The site addressed on the head decoration protein from Pseudomonadota offered a binder little to grip. It consisted mostly of an alanine-rich helical face, whose methyl groups give a shallow nonpolar surface and form no side-chain hydrogen bonds, with a few charged and polar residues on the helix and on a neighbouring loop and strand. A nanobody (VHH) against this site was varied by single substitutions, and each design was compared with the best so far, termed the reference. All structures and binding outcomes described here were predicted by computation rather than measured.

Target sequence: MPNVITESRRTAEFLISEANGHRSREEVTVTGGAYTPGTVLGRVTTSGKHTIHDPTAEDGSETAVAVLHAVVDASDGDRRATIIARDAEVNGLALSWFDGATDPQKAAGVADLAAVGIIVR

Starting nanobody sequence: EVQLVESGGGLVQTGGSLRLSCTASGSISSFAIMGWYRQVPGTQYELVAGILSDGRTFYEDSVKGRFTISRDNAKNTLYLQMNSLKPEDTGMYYCAGRSSVNGKYSWGQGTQVTVSS

Computed backbone of the complex, before any changes:
């Protein structure tokens, strides 16, 4: 049985396809932690910064809006990072979710991603 | 807080049709996105179909061409028309929506769909 579990994550390992010319990508400010490629991200409404999608948040990050393209460590200060923001297909088994997210919360996040054109396979 | 109540589930033979309804206790125009989810016994929840406030729709691949999501803002109701039903469509179907006001998801309690072979 092939298993997509790996001991380390690589840049864009989750990405199945994307729009031509990398139109699916944006550079944004990431805050609040250290994250691996495939981390599902939300956006804090007041600052416009991206952080882990926390389905229990009340700051805007409770809505999934992107998937992190490459590793970033923003635990001790904000960092610029590339995200997949639209028009892409991603491997659902390679996504990383908020610690403790429930199945319904992950399914809601998948719908959020579909709304911005990121299809989870 | 807006409550969602699903109806229209039941037992149907392969090839049959069902129409699910999801009635909200408040305005569904305040949802940025609404959708239908299902849990097949022994599996995780999966998004079946969704609809955005601007009318765009999206579907899980296995239901494309067979299922149609729609909504009626005046009746505060979301629908799922399910045609050409298959045994693998059996599961508990949930309505859910994300509020554009506070960003929180509201979930219904589910309606059972059983497709006999």

Residues were numbered sequentially along each chain, not by an antibody scheme. In the starting model, nanobody residues Ile33, Leu52, Phe58 and Tyr105 lay against the target's helical alanines, while Arg98 reached target Thr63 and Asp112. Framework residues Tyr37 and Leu47 also met the alanines, and Gln44, Tyr45 and Trp107 covered the end of the helix at target Asp103 and Pro104. Framework Asp61 formed a salt bridge with target Arg121.

The CDR1 substitution I33R ranked far worse than the starting design. Ile33 had rested on target Ala111, and with arginine in its place the complex could not be modelled reliably. A long, charged side chain was probably a poor match for a methyl group, which offers nothing to compensate for the loss of water around the charge.

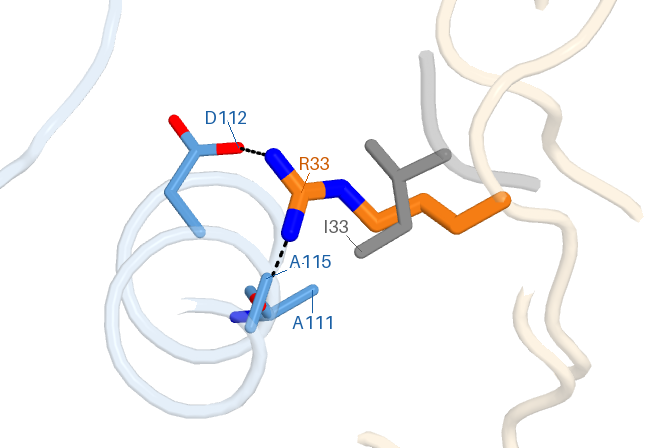
I33R is shown near target Ala111, Asp112 and Ala115, with the old side chain in gray, the new one in orange and target residues in blue. Each close-up shows one of several predicted models, with close polar atoms joined by dashes; the text follows the consensus of the predictions, so the two can differ.

F58R, in CDR2, was predicted to weaken binding greatly. The phenyl ring had covered target Ala114, whereas the arginine design had no dependable binding orientation. The likely cost was the exchange of a broad nonpolar surface for a flexible cation.

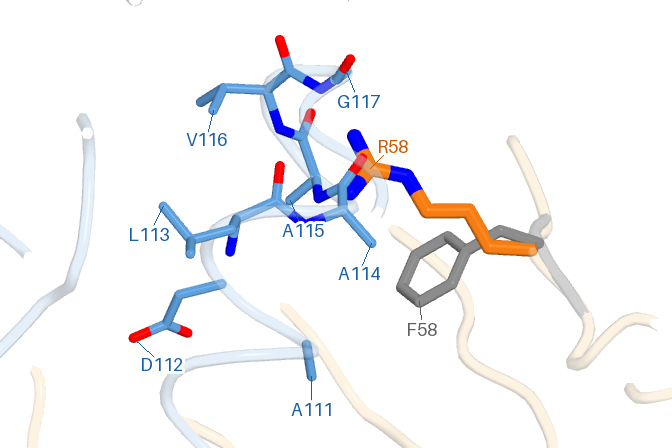
F58R is overlaid on the reference pose beside the target segment from Ala111 to Gly117.

A design carrying L52H, also in CDR2, ranked far below the reference. Leu52 had been in contact with target Ala115, but no trustworthy contacts could be assigned to the histidine. Its polar, rigid ring may have suited this small nonpolar patch less well than an aliphatic side chain.

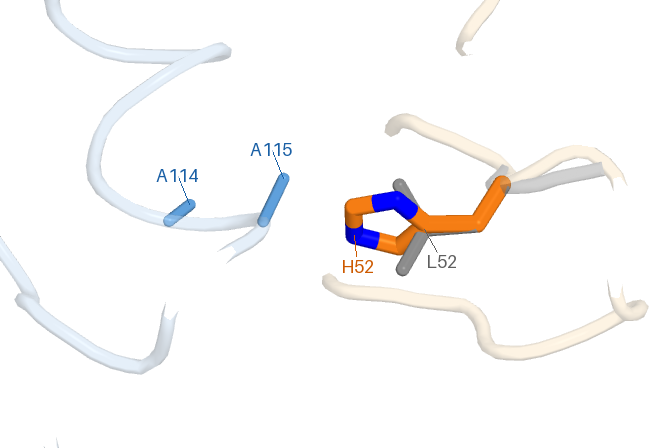
L52H is overlaid on the reference pose next to target Ala114 and Ala115.

In CDR3, Y105R was predicted to weaken binding sharply. Tyr105 had lain against target Ala108 and formed hydrogen bonds to that residue's backbone and to target Asp112. Although arginine could in principle pair with the aspartate, the design yielded no well-defined complex, suggesting that a nearby opposite charge did not make up for lost nonpolar contact.

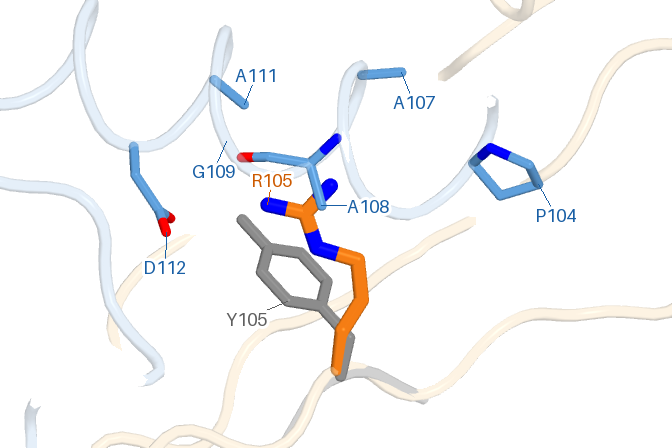
Y105R is placed on the reference pose among target residues including Pro104, Ala108 and Asp112.

The CDR3 substitution R98A also ranked far worse. Arg98 had formed a salt bridge with target Asp112 and had both touched and hydrogen-bonded to target Thr63. Alanine has neither the reach nor the charge for these interactions, and their removal plausibly explained why the nanobody's placement became uncertain.

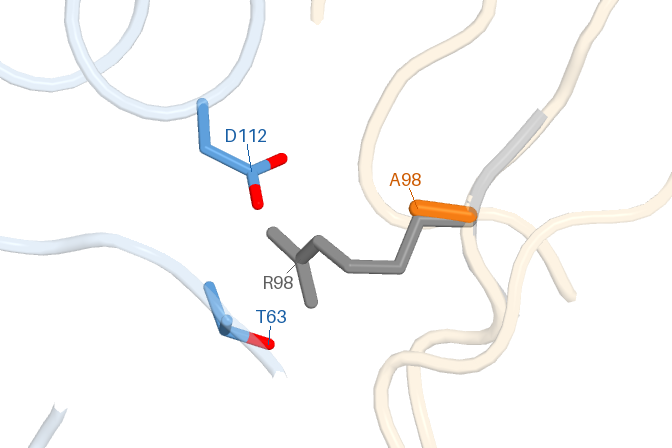
R98A is overlaid on the reference pose with target Thr63 and Asp112.

With R98P at the same position, predicted binding again weakened greatly, and no reliable complex emerged. Proline could not replace the arginine's links to target Thr63 and Asp112. It may also have strained the backbone, although the alanine result suggested that losing the arginine side chain was sufficient.

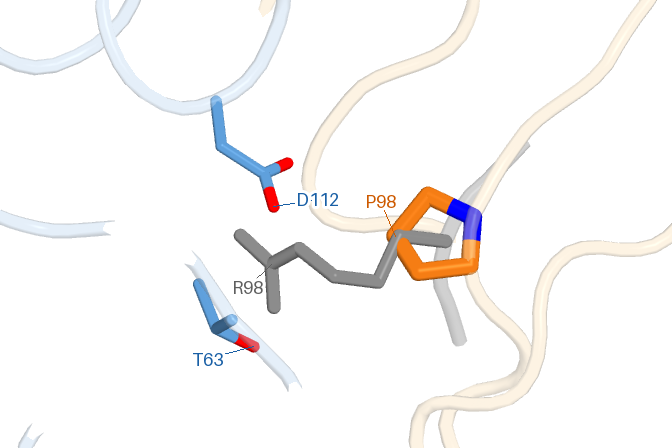
R98P is set on the reference pose opposite target Thr63 and Asp112.

Y105L ranked better than the starting design and became the reference. Leucine kept the contact with target Ala108 but gave up the tyrosine's hydrogen bonds, while nanobody Arg98 gained close packing against target Asp112. Those hydrogen bonds were evidently dispensable. A smaller nonpolar side chain may have covered the alanine adequately while leaving the arginine more room beside its partner.

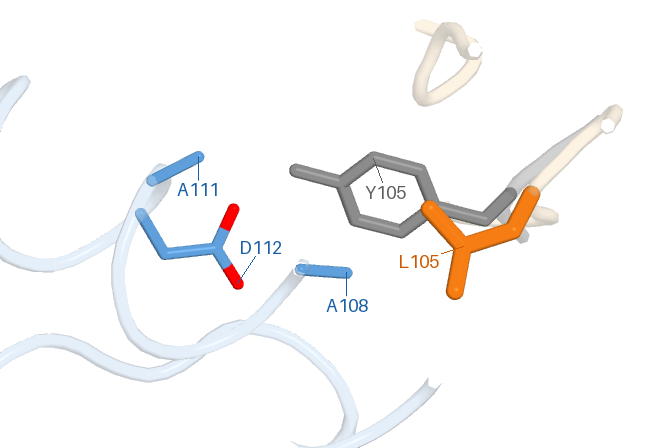
Y105L is shown with target Ala108, Ala111 and Asp112.

On that background, L52V was predicted to strengthen binding, making L52V+Y105L the reference. Valine touched target Ala115 as leucine had. Elsewhere, nanobody Arg56 gained a hydrogen bond to the backbone of Ala115, and nanobody Tyr37 lost its contact with target Ala111. Shortening the side chain while keeping it aliphatic, unlike the earlier histidine, may have let CDR2 settle closer to the end of the helix.

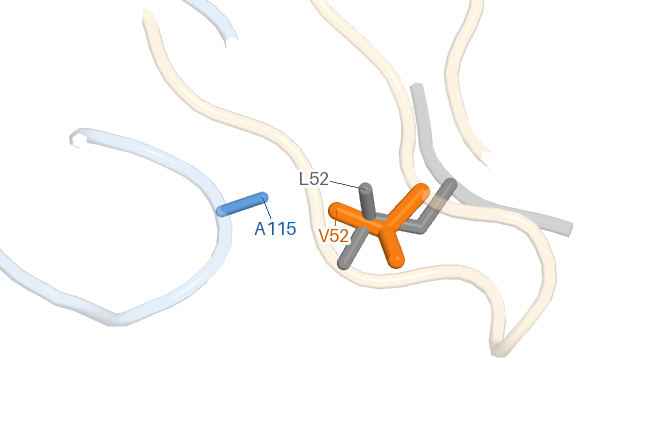
L52V is shown beside target Ala115.

The F58M design ranked worse and was not retained. In the reference, Phe58 spanned target Ala111 and Ala114, but methionine reached only Ala114. Nanobody Leu47 also lost contact with target Val110, and a salt bridge between nanobody Lys104 and target Glu58 disappeared. Together with F58R, this suggested that nonpolar character helped at this position and that a flat ring covered the shallow surface better than a flexible chain.

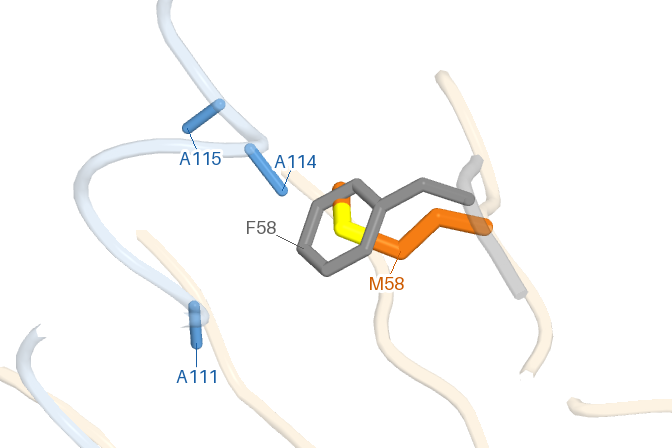
F58M is shown against target Ala111, Ala114 and Ala115.

L105P was predicted to weaken binding by a large margin. The leucine had rested on target Ala108, whereas the proline design could not be positioned with confidence. Proline projects less far and restricts the backbone, so either poorer coverage of the alanine or a distorted CDR3 could have been responsible.

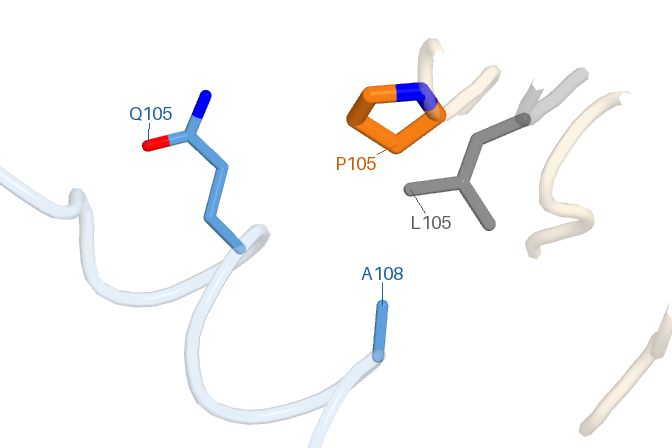
L105P is shown near target Gln105 and Ala108.

G103F, in CDR3, ranked worse than the reference. Gly103 had only grazed target Glu62; phenylalanine made fuller contact with it, while the salt bridge from nanobody Lys104 to target Glu58 was lost. The added contact thus brought no net benefit, perhaps because it placed a bulky nonpolar ring against an acidic residue that prefers water.

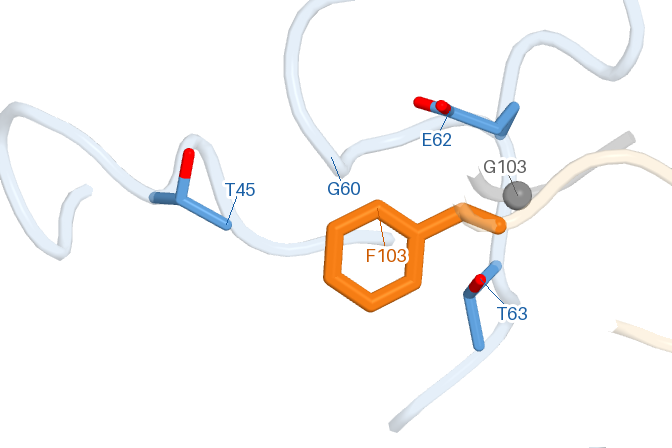
G103F is shown with target Thr45, Gly60, Glu62 and Thr63.

For R98N, the prediction was a large weakening of binding. In the reference, Arg98 hydrogen-bonded to the backbone of target Glu62, lay against target Thr63 and Asp112, and paired with the charge of Asp112. The asparagine design gave no credible binding geometry. As with alanine and proline, the missing length and positive charge were the probable cause, and polarity alone did not replace them.

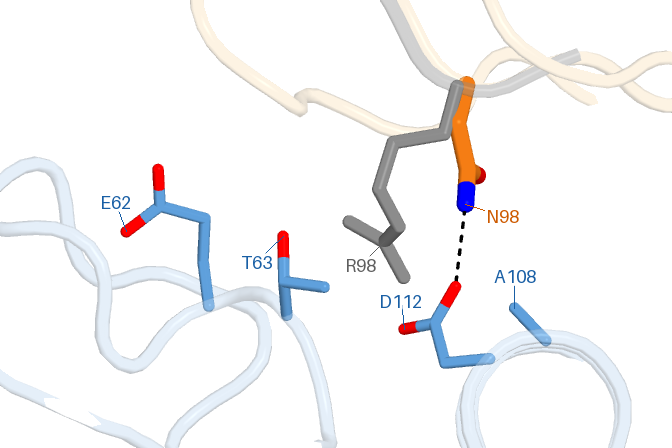
R98N is shown with target Glu62, Thr63, Ala108 and Asp112.

The L105A design ranked far worse. Trimming the leucine removed the bulk that had met target Ala108 and left the complex poorly defined. Because alanine imposes none of proline's backbone restraints, the series at this position pointed to a need for a sizeable, uncharged side chain, met by tyrosine and better by leucine.

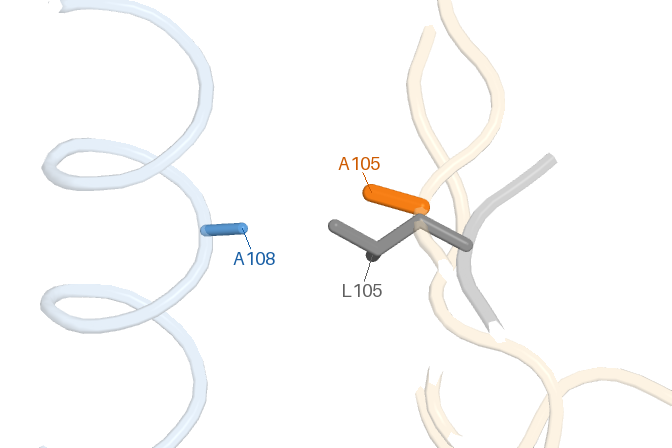
L105A is shown facing target Ala108.

I33L was predicted to strengthen binding and was carried forward, giving the reference I33L+L52V+Y105L. Isoleucine had contacted target Ala111, and leucine reached both Ala111 and Ala115. Nanobody Tyr37 regained target Ala111, and nanobody Phe58 extended to target Ala115. Moving the side-chain branch outward apparently improved the nonpolar fit, in contrast to the charge introduced by I33R. The salt bridge between nanobody Lys104 and target Glu58 was lost here too, so its loss did not by itself make a design rank worse.

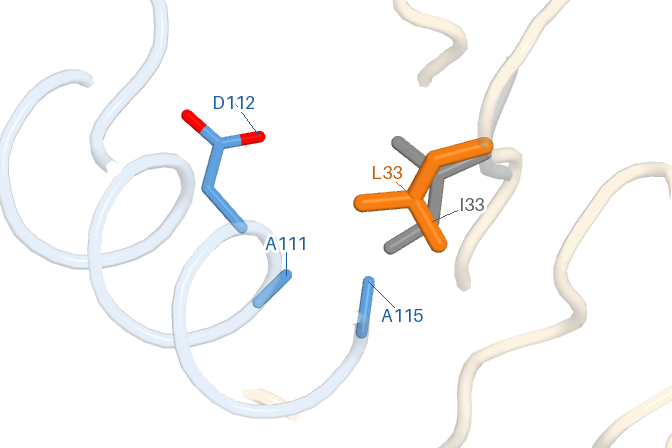
I33L is shown with target Ala111, Asp112 and Ala115.

The adjacent CDR1 substitution A32D ranked far worse. Ala32 had made no consistent contact with the target, yet the aspartate design could not be placed reliably. The contacts did not explain this result, although an effect on loop shape or an unfavorable negative charge was possible.

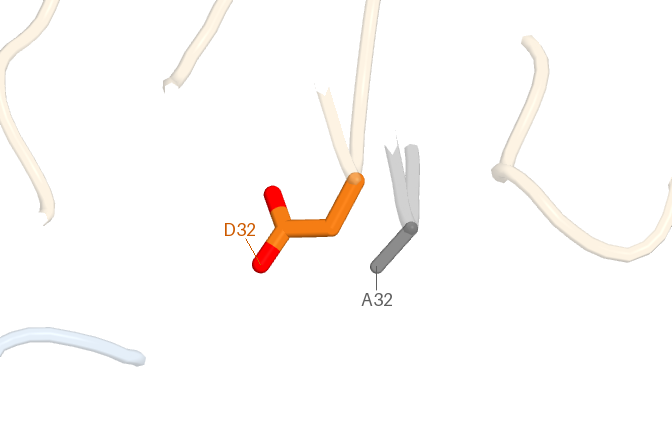
A32D is shown with no target residue close enough to be drawn.

S100A, in CDR3, left predicted binding essentially unchanged, and the reference was kept. Neither serine nor alanine touched the target persistently, consistent with a hydroxyl group that contributed little to the interface.

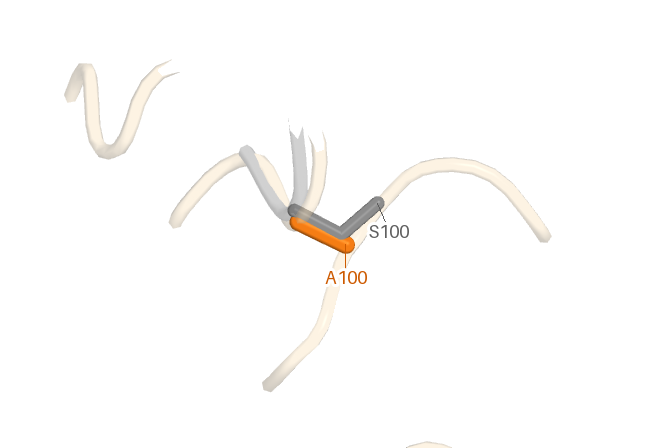
S100A is shown without target residues, none being within drawing distance.

The CDR2 substitution R56Q ranked far below the reference. Arg56 had donated a hydrogen bond to the backbone of target Ala115, whereas glutamine only brushed that residue. Glutamine can also donate hydrogen bonds, so arginine's advantage probably lay in its greater reach or in its positive charge, which suits the exposed carbonyl groups at the C-terminal end of a helix.

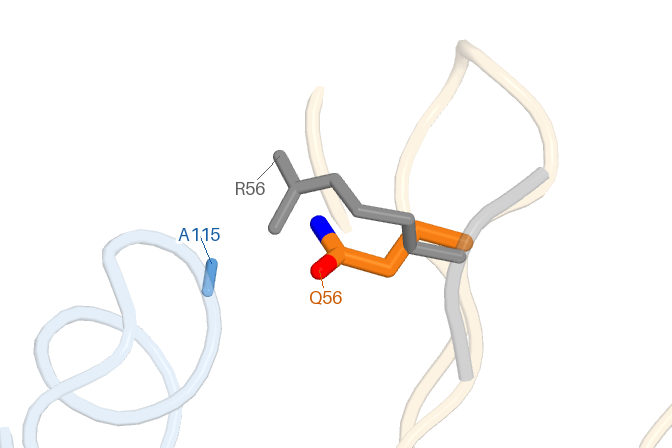
R56Q is shown next to target Ala115.

The best design overall was I33L+L52V+Y105L, which ranked far better than the starting nanobody and had a confidently predicted interface.

Final nanobody sequence: EVQLVESGGGLVQTGGSLRLSCTASGSISSFALMGWYRQVPGTQYELVAGIVSDGRTFYEDSVKGRFTISRDNAKNTLYLQMNSLKPEDTGMYYCAGRSSVNGKLSWGQGTQVTVSS

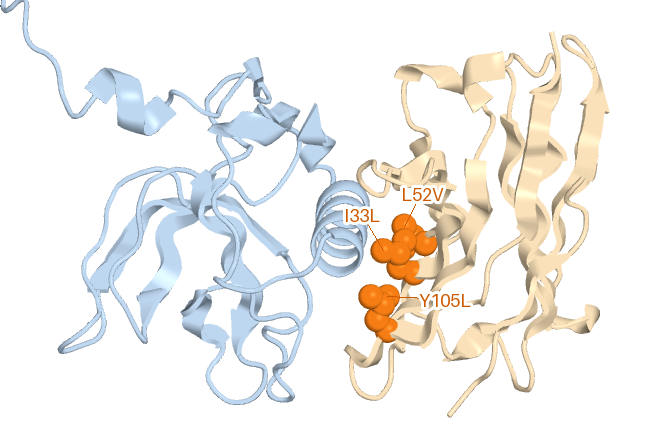
The whole final complex is shown with the target in pale blue, the nanobody in pale orange and the side chains of I33L+L52V+Y105L as orange spheres.

Taken together, the predictions favored a binder that covered the target's helical alanines with closely fitted nonpolar side chains. The preferred residues were Leu33 over target Ala111 and Ala115, the compact Val52 on Ala115, the aromatic Phe58 across Ala111, Ala114 and Ala115, and Leu105 on Ala108. Around this patch they favored long, positively charged side chains with defined partners: Arg98 for target Asp112 and the loop at Glu62 and Thr63, and Arg56 for the backbone of target Ala115. Framework residues Tyr37, Gln44, Tyr45, Leu47 and Trp107 extended the modelled coverage of the helix, and Asp61 paired with target Arg121, although none of these was varied.

The predictions disfavored arginine at nanobody positions 33, 58 and 105, histidine at 52, methionine in place of the ring at 58, and alanine or proline at 105. They also argued against every replacement tried for Arg56 and Arg98, against aspartate at 32, and against phenylalanine at 103 beside the target's acidic loop. On this shallow surface, the predicted gains came from adjusting the size and shape of side chains that already met the alanines while keeping them nonpolar.